Mutating a nanobody against the putative regulatory protein C816_03291

The target was the putative regulatory protein C816_03291, or possibly one domain of it, with this sequence: MKLINIGFGNLVSEERLVAVISPDSAPVKRMIQETRERGLLIDATYGRKTASVFVADSGHVILSALPPERFGGKVENTEESERI

Its binding site consisted mostly of strands and loops, offering exposed backbone for hydrogen bonding beside hydrophobic side chains.

The starting nanobody was: QVQLVESGGGVVQPGRSLRLSCAASGFTLYDSLMGWYRQAPGKQRELVASILSKILLLNYADSVKGRFTISRDNSKNTMYLQMNSLKPEDTAVYYCAKATRIETREFDYWGQGTQVTVSS

Predicted complex (target, then binder):
């Protein structure tokens, strides 16, 4: 199982994530507000501007200040992913 | 009712290891944001590590990264803190904590604490 660093000492299981998306659209902002209302929103930005939105298979949404480009590499349980 | 009971503290030499346990009752640990805090004499209580088991969301303070590992056994409703390479500055009372609001990660249920002393 692989853990992804999402900033400020936070790590999350790659296997539990279904998407990493930009916060810059109205539908995503609406999703964030709805997730907050359900008690499933996690703010890992520590007061900085949200740059990435992580969606977990449990319905949790995690806000990160790291840009999505930091997560573009695929992490797999293979011999190639172990070299990266 | 929410109850948190810490154990595993003690007096150890620098460089040694200890494993803390937090037995939880009155709620399911798997669904909860849980944390280890510590408070050294004359200092404010500080977050050491946290875990939300359902998605394996982990957080570690910079001062313990690479040395401490938070974990859990969901079948025992118990959280652990493995503390390796202990230093005198790790001396503190360690508290198990549970958050009721995960968005801001504010912890509002606390155990009684267990003393860890690393003598130099």
């Amino acid at each position: 199982m692989k853990l992804i660093n999402i900033g400020f000492g936070n790590l999350v299981s790659e296997e539990r994530l279904v998407a990493v998306i930009s916060p810059d659209s109205a539908p995503v902002k609406r999703m964030i507000q709805e997730t907050r209302e359900r008690g499933l929103l996690i703010d890992a930005t520590y007061g900085r501007k949200t740059a990435s939105v992580f969606v977990a298979d449990s319905g949790h949404v995690i806000l990160s200040a790291l840009p999505p480009e930091r997560f573009g590499g695929k992490v797999e349980n293979t011999e190639e992913s172990e070299r990266i | 009712q929410v109850q948190l009971v810490e154990s595993g503290g003690g007096v150890v030499q620098p460089g040694r290891s200890l494993r803390l346990s937090c037995a939880a009752s009155g709620f399911t640990l798997y669904d909860s944001l849980m944390g280890w805090y510590r408070q050294a004499p004359g200092k404010q209580r500080e977050l050491v590590a946290s875990i939300l088991s359902k998605i394996l969301l982990l957080n570690y303070a910079d001062s313990v990264k690479g040395r401490f590992t938070i974990s859990r056994d969901n079948s025992k409703n118990t959280m652990y803190l493995q503390m390796n390479s202990l230093k005198p500055e790790d001396t503190a009372v360690y508290y198990c904590a549970k958050a009721t609001r995960i968005e801001t990660r504010e912890f509002d249920y606390w155990g009684q604490g267990t003393q860890v002393t690393v003598s130099s």

Residues are numbered sequentially along each chain. The binder's CDR2 ran along target Leu11 to Ser13, while its CDR3 lay against target Leu40 to Asp43. All structures and binding outcomes here came from a structure prediction model, not from measurement. Each candidate was made from, and compared with, the best design so far.

L58T, in CDR2, gave a large predicted loss. Binder Leu58 had made a backbone hydrogen bond with target Leu11, and with threonine the nanobody could not be placed reliably. Threonine has the same backbone groups, so its shorter, polar, beta-branched side chain was the likely difficulty.

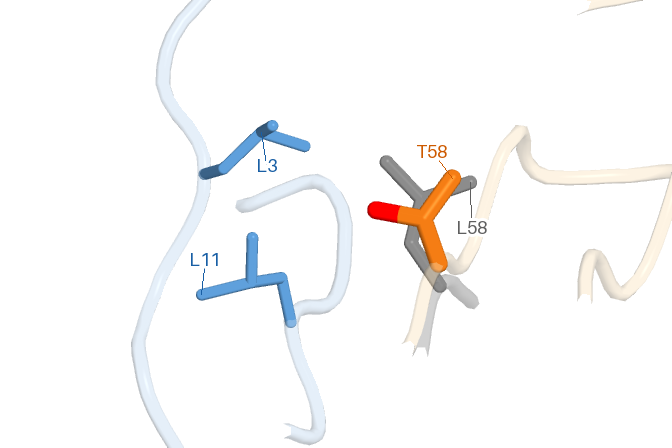
L58T overlaid on the earlier pose, with the old side chain in gray, the new one in orange, and target Leu3 and Leu11 in blue. The close-ups each come from a single predicted structure, whose polar contacts are dashed; the description keeps to bonds found in a majority of the models.

With L58M, predicted affinity was lower. Methionine kept the backbone bond to target Leu11 and reached target Leu3, but binder Leu56 lost its backbone bond to target Ser13. The longer side chain may have gained its contact by pulling CDR2 out of alignment.

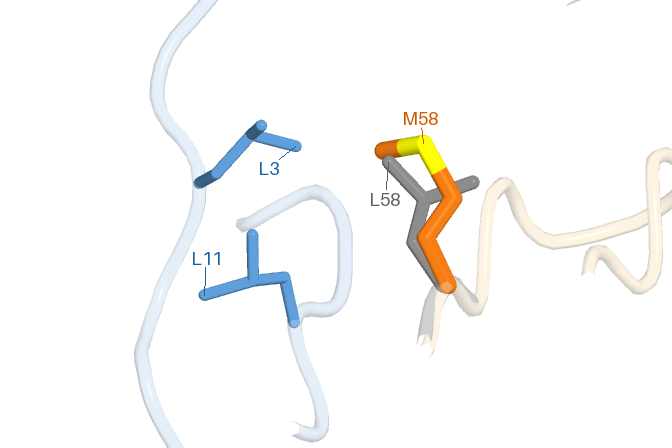
L58M beside target Leu3 and Leu11.

E103S, in CDR3, sent computed binding sharply down. Binder Glu103 had formed a salt bridge with target Arg36 and backbone hydrogen bonds with target Leu41 and Asp43. No dependable complex emerged with serine, which is short and uncharged and cannot replace the salt bridge.

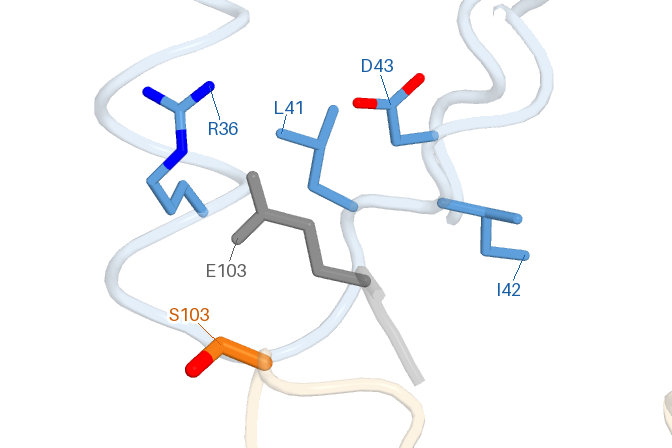
E103S overlaid on the earlier pose, with target Arg36, Leu41, Ile42 and Asp43.

E103F produced a large predicted loss, and the binding geometry became uncertain. Phenylalanine offered bulk where glutamate had rested against target Arg36 and Leu41, but no charge. Together with serine, this suggested that the acidic group mattered.

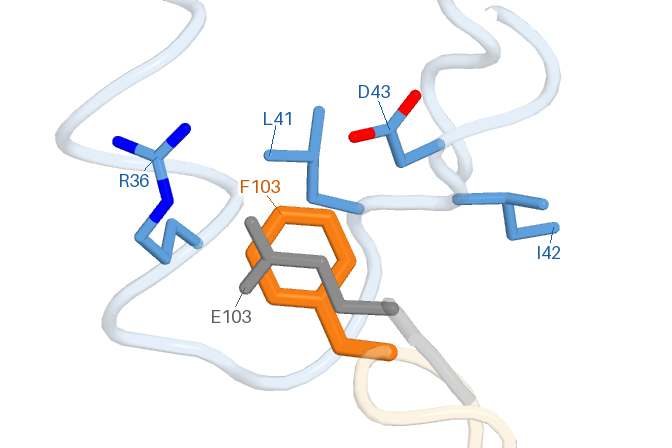
E103F overlaid on the earlier pose, with target Arg36, Leu41, Ile42 and Asp43.

L57W, in CDR2, made a much poorer predicted binder. Tryptophan retained leucine's packing against target Val12 and Ile42 and added a hydrogen bond to target Asn10. However, binder Glu103 lost its salt bridge to target Arg36 and its backbone bond to target Leu41. The large ring may have displaced CDR3, a reminder to look beyond the mutated residue.

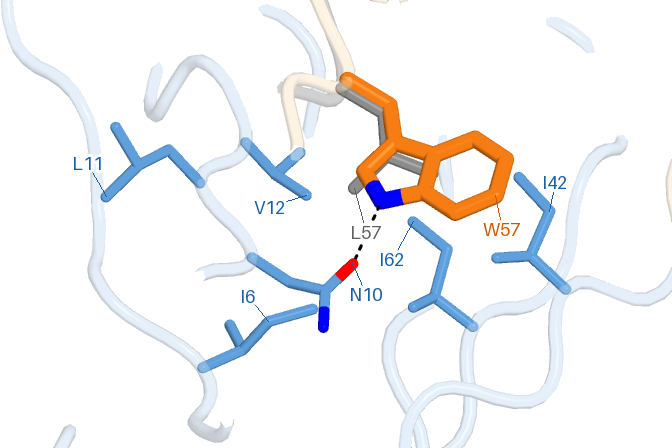
L57W among target Ile6, Asn10, Val12, Ile42 and Ile62.

Computed binding went down with L56H. Like leucine, histidine touched target Met1 and Ser13, but its backbone no longer bonded to Ser13. Further along CDR2, Leu57 lost contact with target Val12, and Asn59 lost its hydrogen bond to target Tyr46, as though the more polar ring had loosened the whole segment.

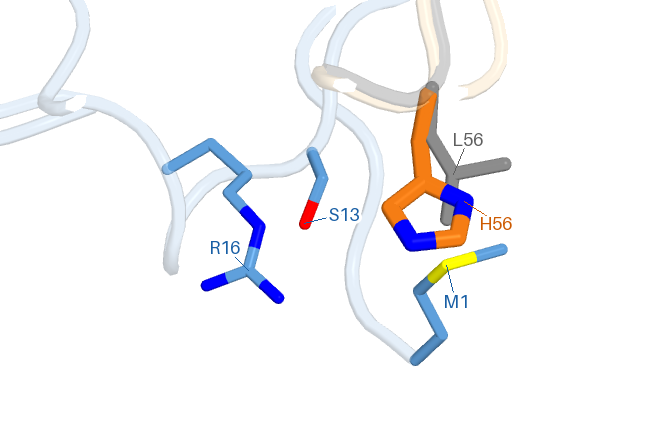
L56H with target Met1, Ser13 and Arg16.

For L56K, predicted affinity was far lower. The model found no convincing arrangement of the two proteins, so contacts could not explain the result. A charged lysine may have been ill suited to leucine's place against hydrophobic target Met1.

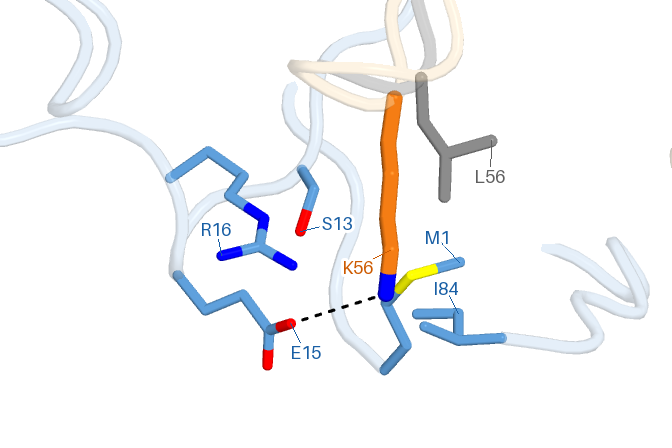
L56K with target Met1, Ser13, Glu15 and Arg16.

N59L, in CDR2, gave a predicted gain. Asparagine had hydrogen bonded to target Asn10, Tyr46 and the backbone of Phe8, whereas leucine simply packed against target Gly9 and Asn10. Binder Tyr60 also lost its backbone bond to target Gly9, and binder Arg105 its bond to target Tyr46. The contacts alone did not explain the gain, but polar groups pay a price for leaving water, so nonpolar packing may have been the better trade. N59L was carried forward into the candidates that followed.

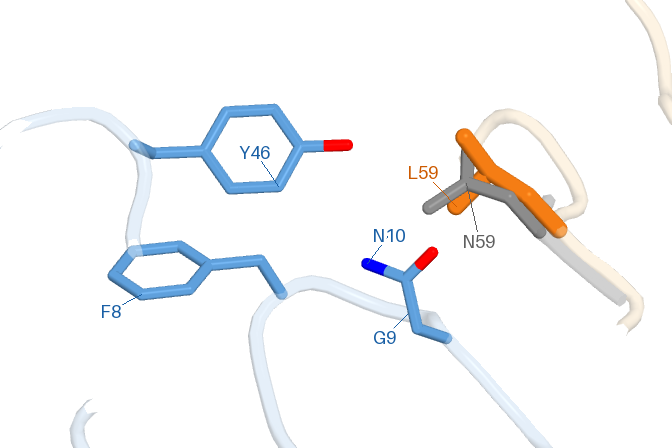
N59L with target Phe8, Gly9, Asn10 and Tyr46.

I102F, in CDR3, brought a large predicted loss. Isoleucine had sat against target Leu40 and Ile42, and phenylalanine left both for target His60. Binder Glu103 also came close to the like charge of target Asp43. The ring probably fitted the original spot badly and shifted the loop.

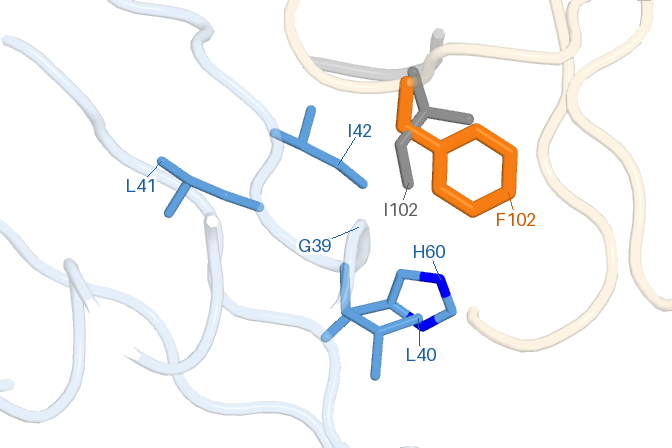
I102F with target Leu40, Ile42 and His60.

The K54Y candidate was a far poorer predicted binder. Lys54, in CDR2, had leaned on target Ser58, and tyrosine left the nanobody's position unresolved. A rigid ring may not have fitted where a flexible chain did, though that contact hardly accounted for so large an effect.

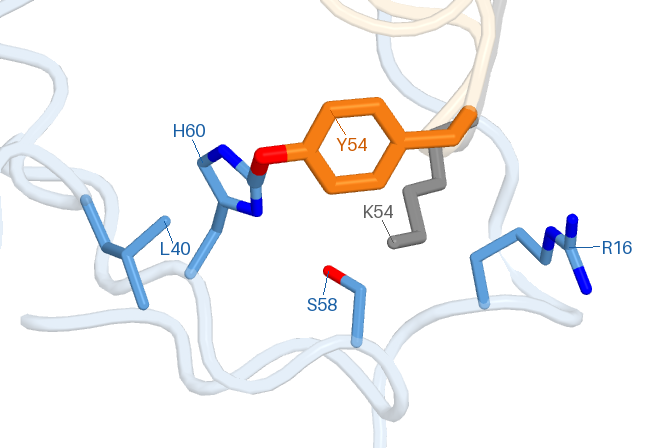
K54Y with target Arg16, Leu40, Ser58 and His60.

L58W drove computed binding steeply down. No trustworthy pose remained to show whether the backbone bond to target Leu11 survived. Since threonine and methionine had also fared worse than leucine, the position seemed to depend on a particular shape more than on added bulk.

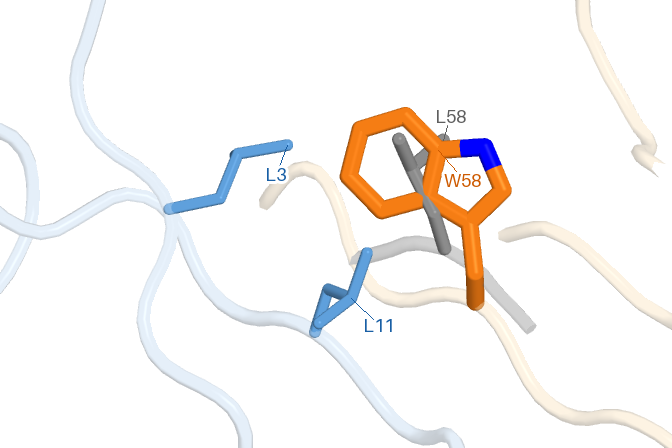
L58W beside target Leu3 and Leu11.

After I55H, in CDR2, predicted affinity was much lower. Isoleucine had packed against target His60 and Ile62 while its backbone bonded to target Ser13. The mutant could not be docked with confidence, perhaps because a flat, polar ring matched this partly hydrophobic patch poorly.

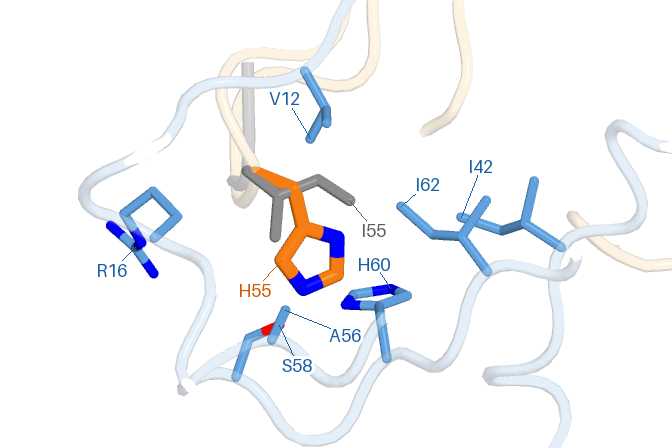
I55H overlaid on the earlier pose, with target Val12, Arg16, His60 and Ile62.

L52N, in CDR2, led to a large predicted loss. Binder Leu52 had lain against target His60, and with asparagine the model settled on no clear binding mode. The polar amide presumably could not supply the same nonpolar cover for the ring.

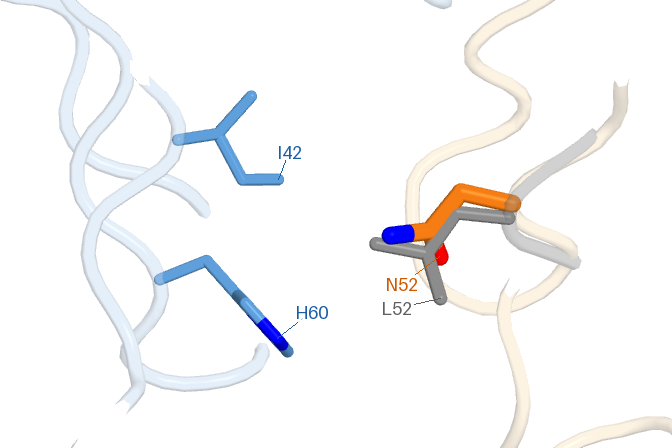
L52N with target Ile42 and His60.

L52F made a poorer predicted binder. Phenylalanine still touched target His60, binder Tyr60 regained contacts with target Gly9 and Leu11, and binder Arg105 bonded again to target Tyr46. In exchange, binder Ile55 lost its backbone bond to target Ser13 and its contact with target His60, and binder Ile102 left target Leu40. The larger ring may have tilted the nanobody away from more valuable contacts.

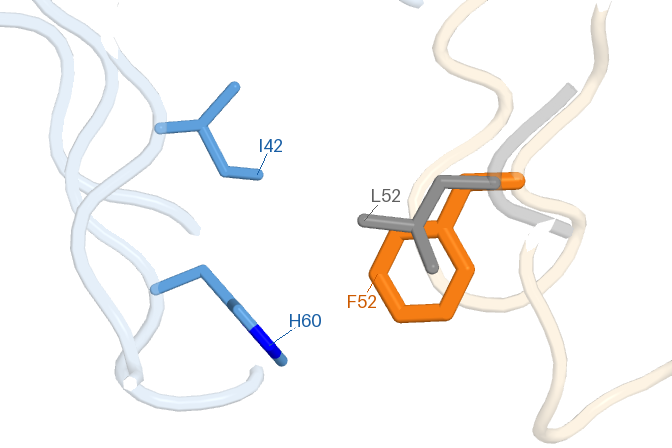
L52F with target Ile42 and His60.

With L58V, computed binding fell a long way, and the complex could not be modelled reliably. Valine resembles threonine in shape but is nonpolar, so polarity alone was unlikely to explain the threonine result. Short, beta-branched side chains appeared unsuited to this position opposite target Leu11.

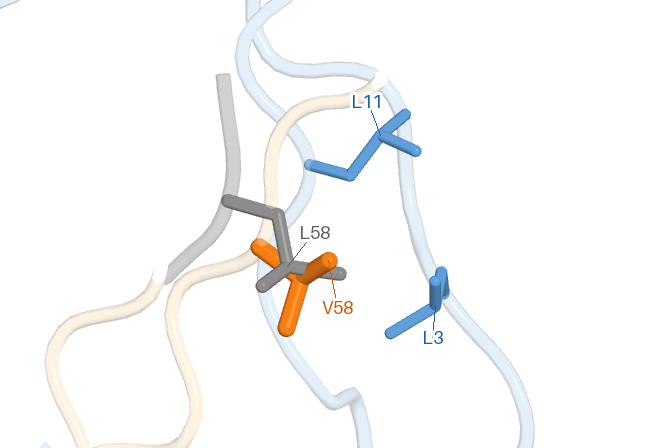
L58V overlaid on the earlier pose, with target Leu3 and Leu11.

With I102L, predicted affinity was higher. Leucine preserved the packing against target Leu40 and Ile42 that phenylalanine had given up, and binder Ile55 gained a contact with target Arg16. Moving the branch point without changing size may have let both loops settle more comfortably. This candidate became the best design so far.

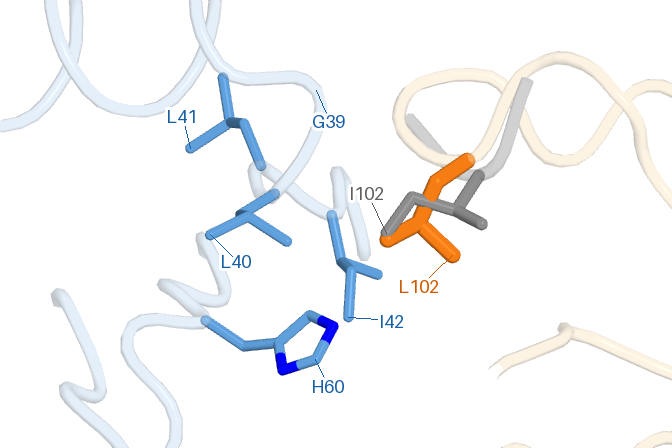
I102L with target Leu40, Ile42 and His60.

The best design overall carried N59L and I102L. It was a better predicted binder than the starting nanobody, and its interface was modelled with confidence.

Its sequence was: QVQLVESGGGVVQPGRSLRLSCAASGFTLYDSLMGWYRQAPGKQRELVASILSKILLLLYADSVKGRFTISRDNSKNTMYLQMNSLKPEDTAVYYCAKATRLETREFDYWGQGTQVTVSS

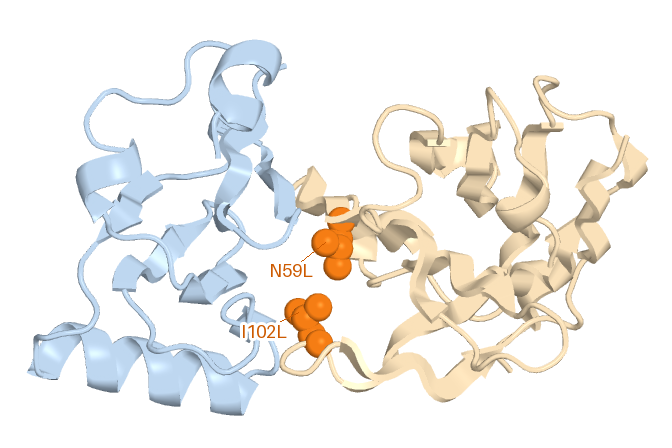
The whole final complex, with the target in pale blue, the binder in pale orange, and the N59L and I102L side chains as orange spheres.

Overall, the predictions favored a binder that paired its backbone with the target's strands and supported that pairing with medium-sized aliphatic side chains. In CDR2, this meant Ile55 and Leu58 bonding through their backbones to target Ser13 and Leu11, with Ile55 also nestled among target Val12, Arg16, His60 and Ile62. Leucine was preferred at binder position 52 against target His60, at 56 against target Met1, Leu3 and Ser13, at 57 against target Ile42, and at 59 against target Gly9 and Asn10. Lysine was favored over tyrosine at binder position 54, beside target Ser58.

In CDR3, the predictions favored Leu102 on target Leu40 and Ile42, and an acidic Glu103 that paired with target Arg36 while its backbone held target Leu41 and Asp43. Binder Arg105 contacted target Asn10, Ile42 and Asp43 but was never varied. The changes to avoid, by these predictions, were aromatic rings at the tested positions, polar or charged replacements for the aliphatic residues of CDR2, short beta-branched residues at binder position 58, and removal of the charge at binder position 103.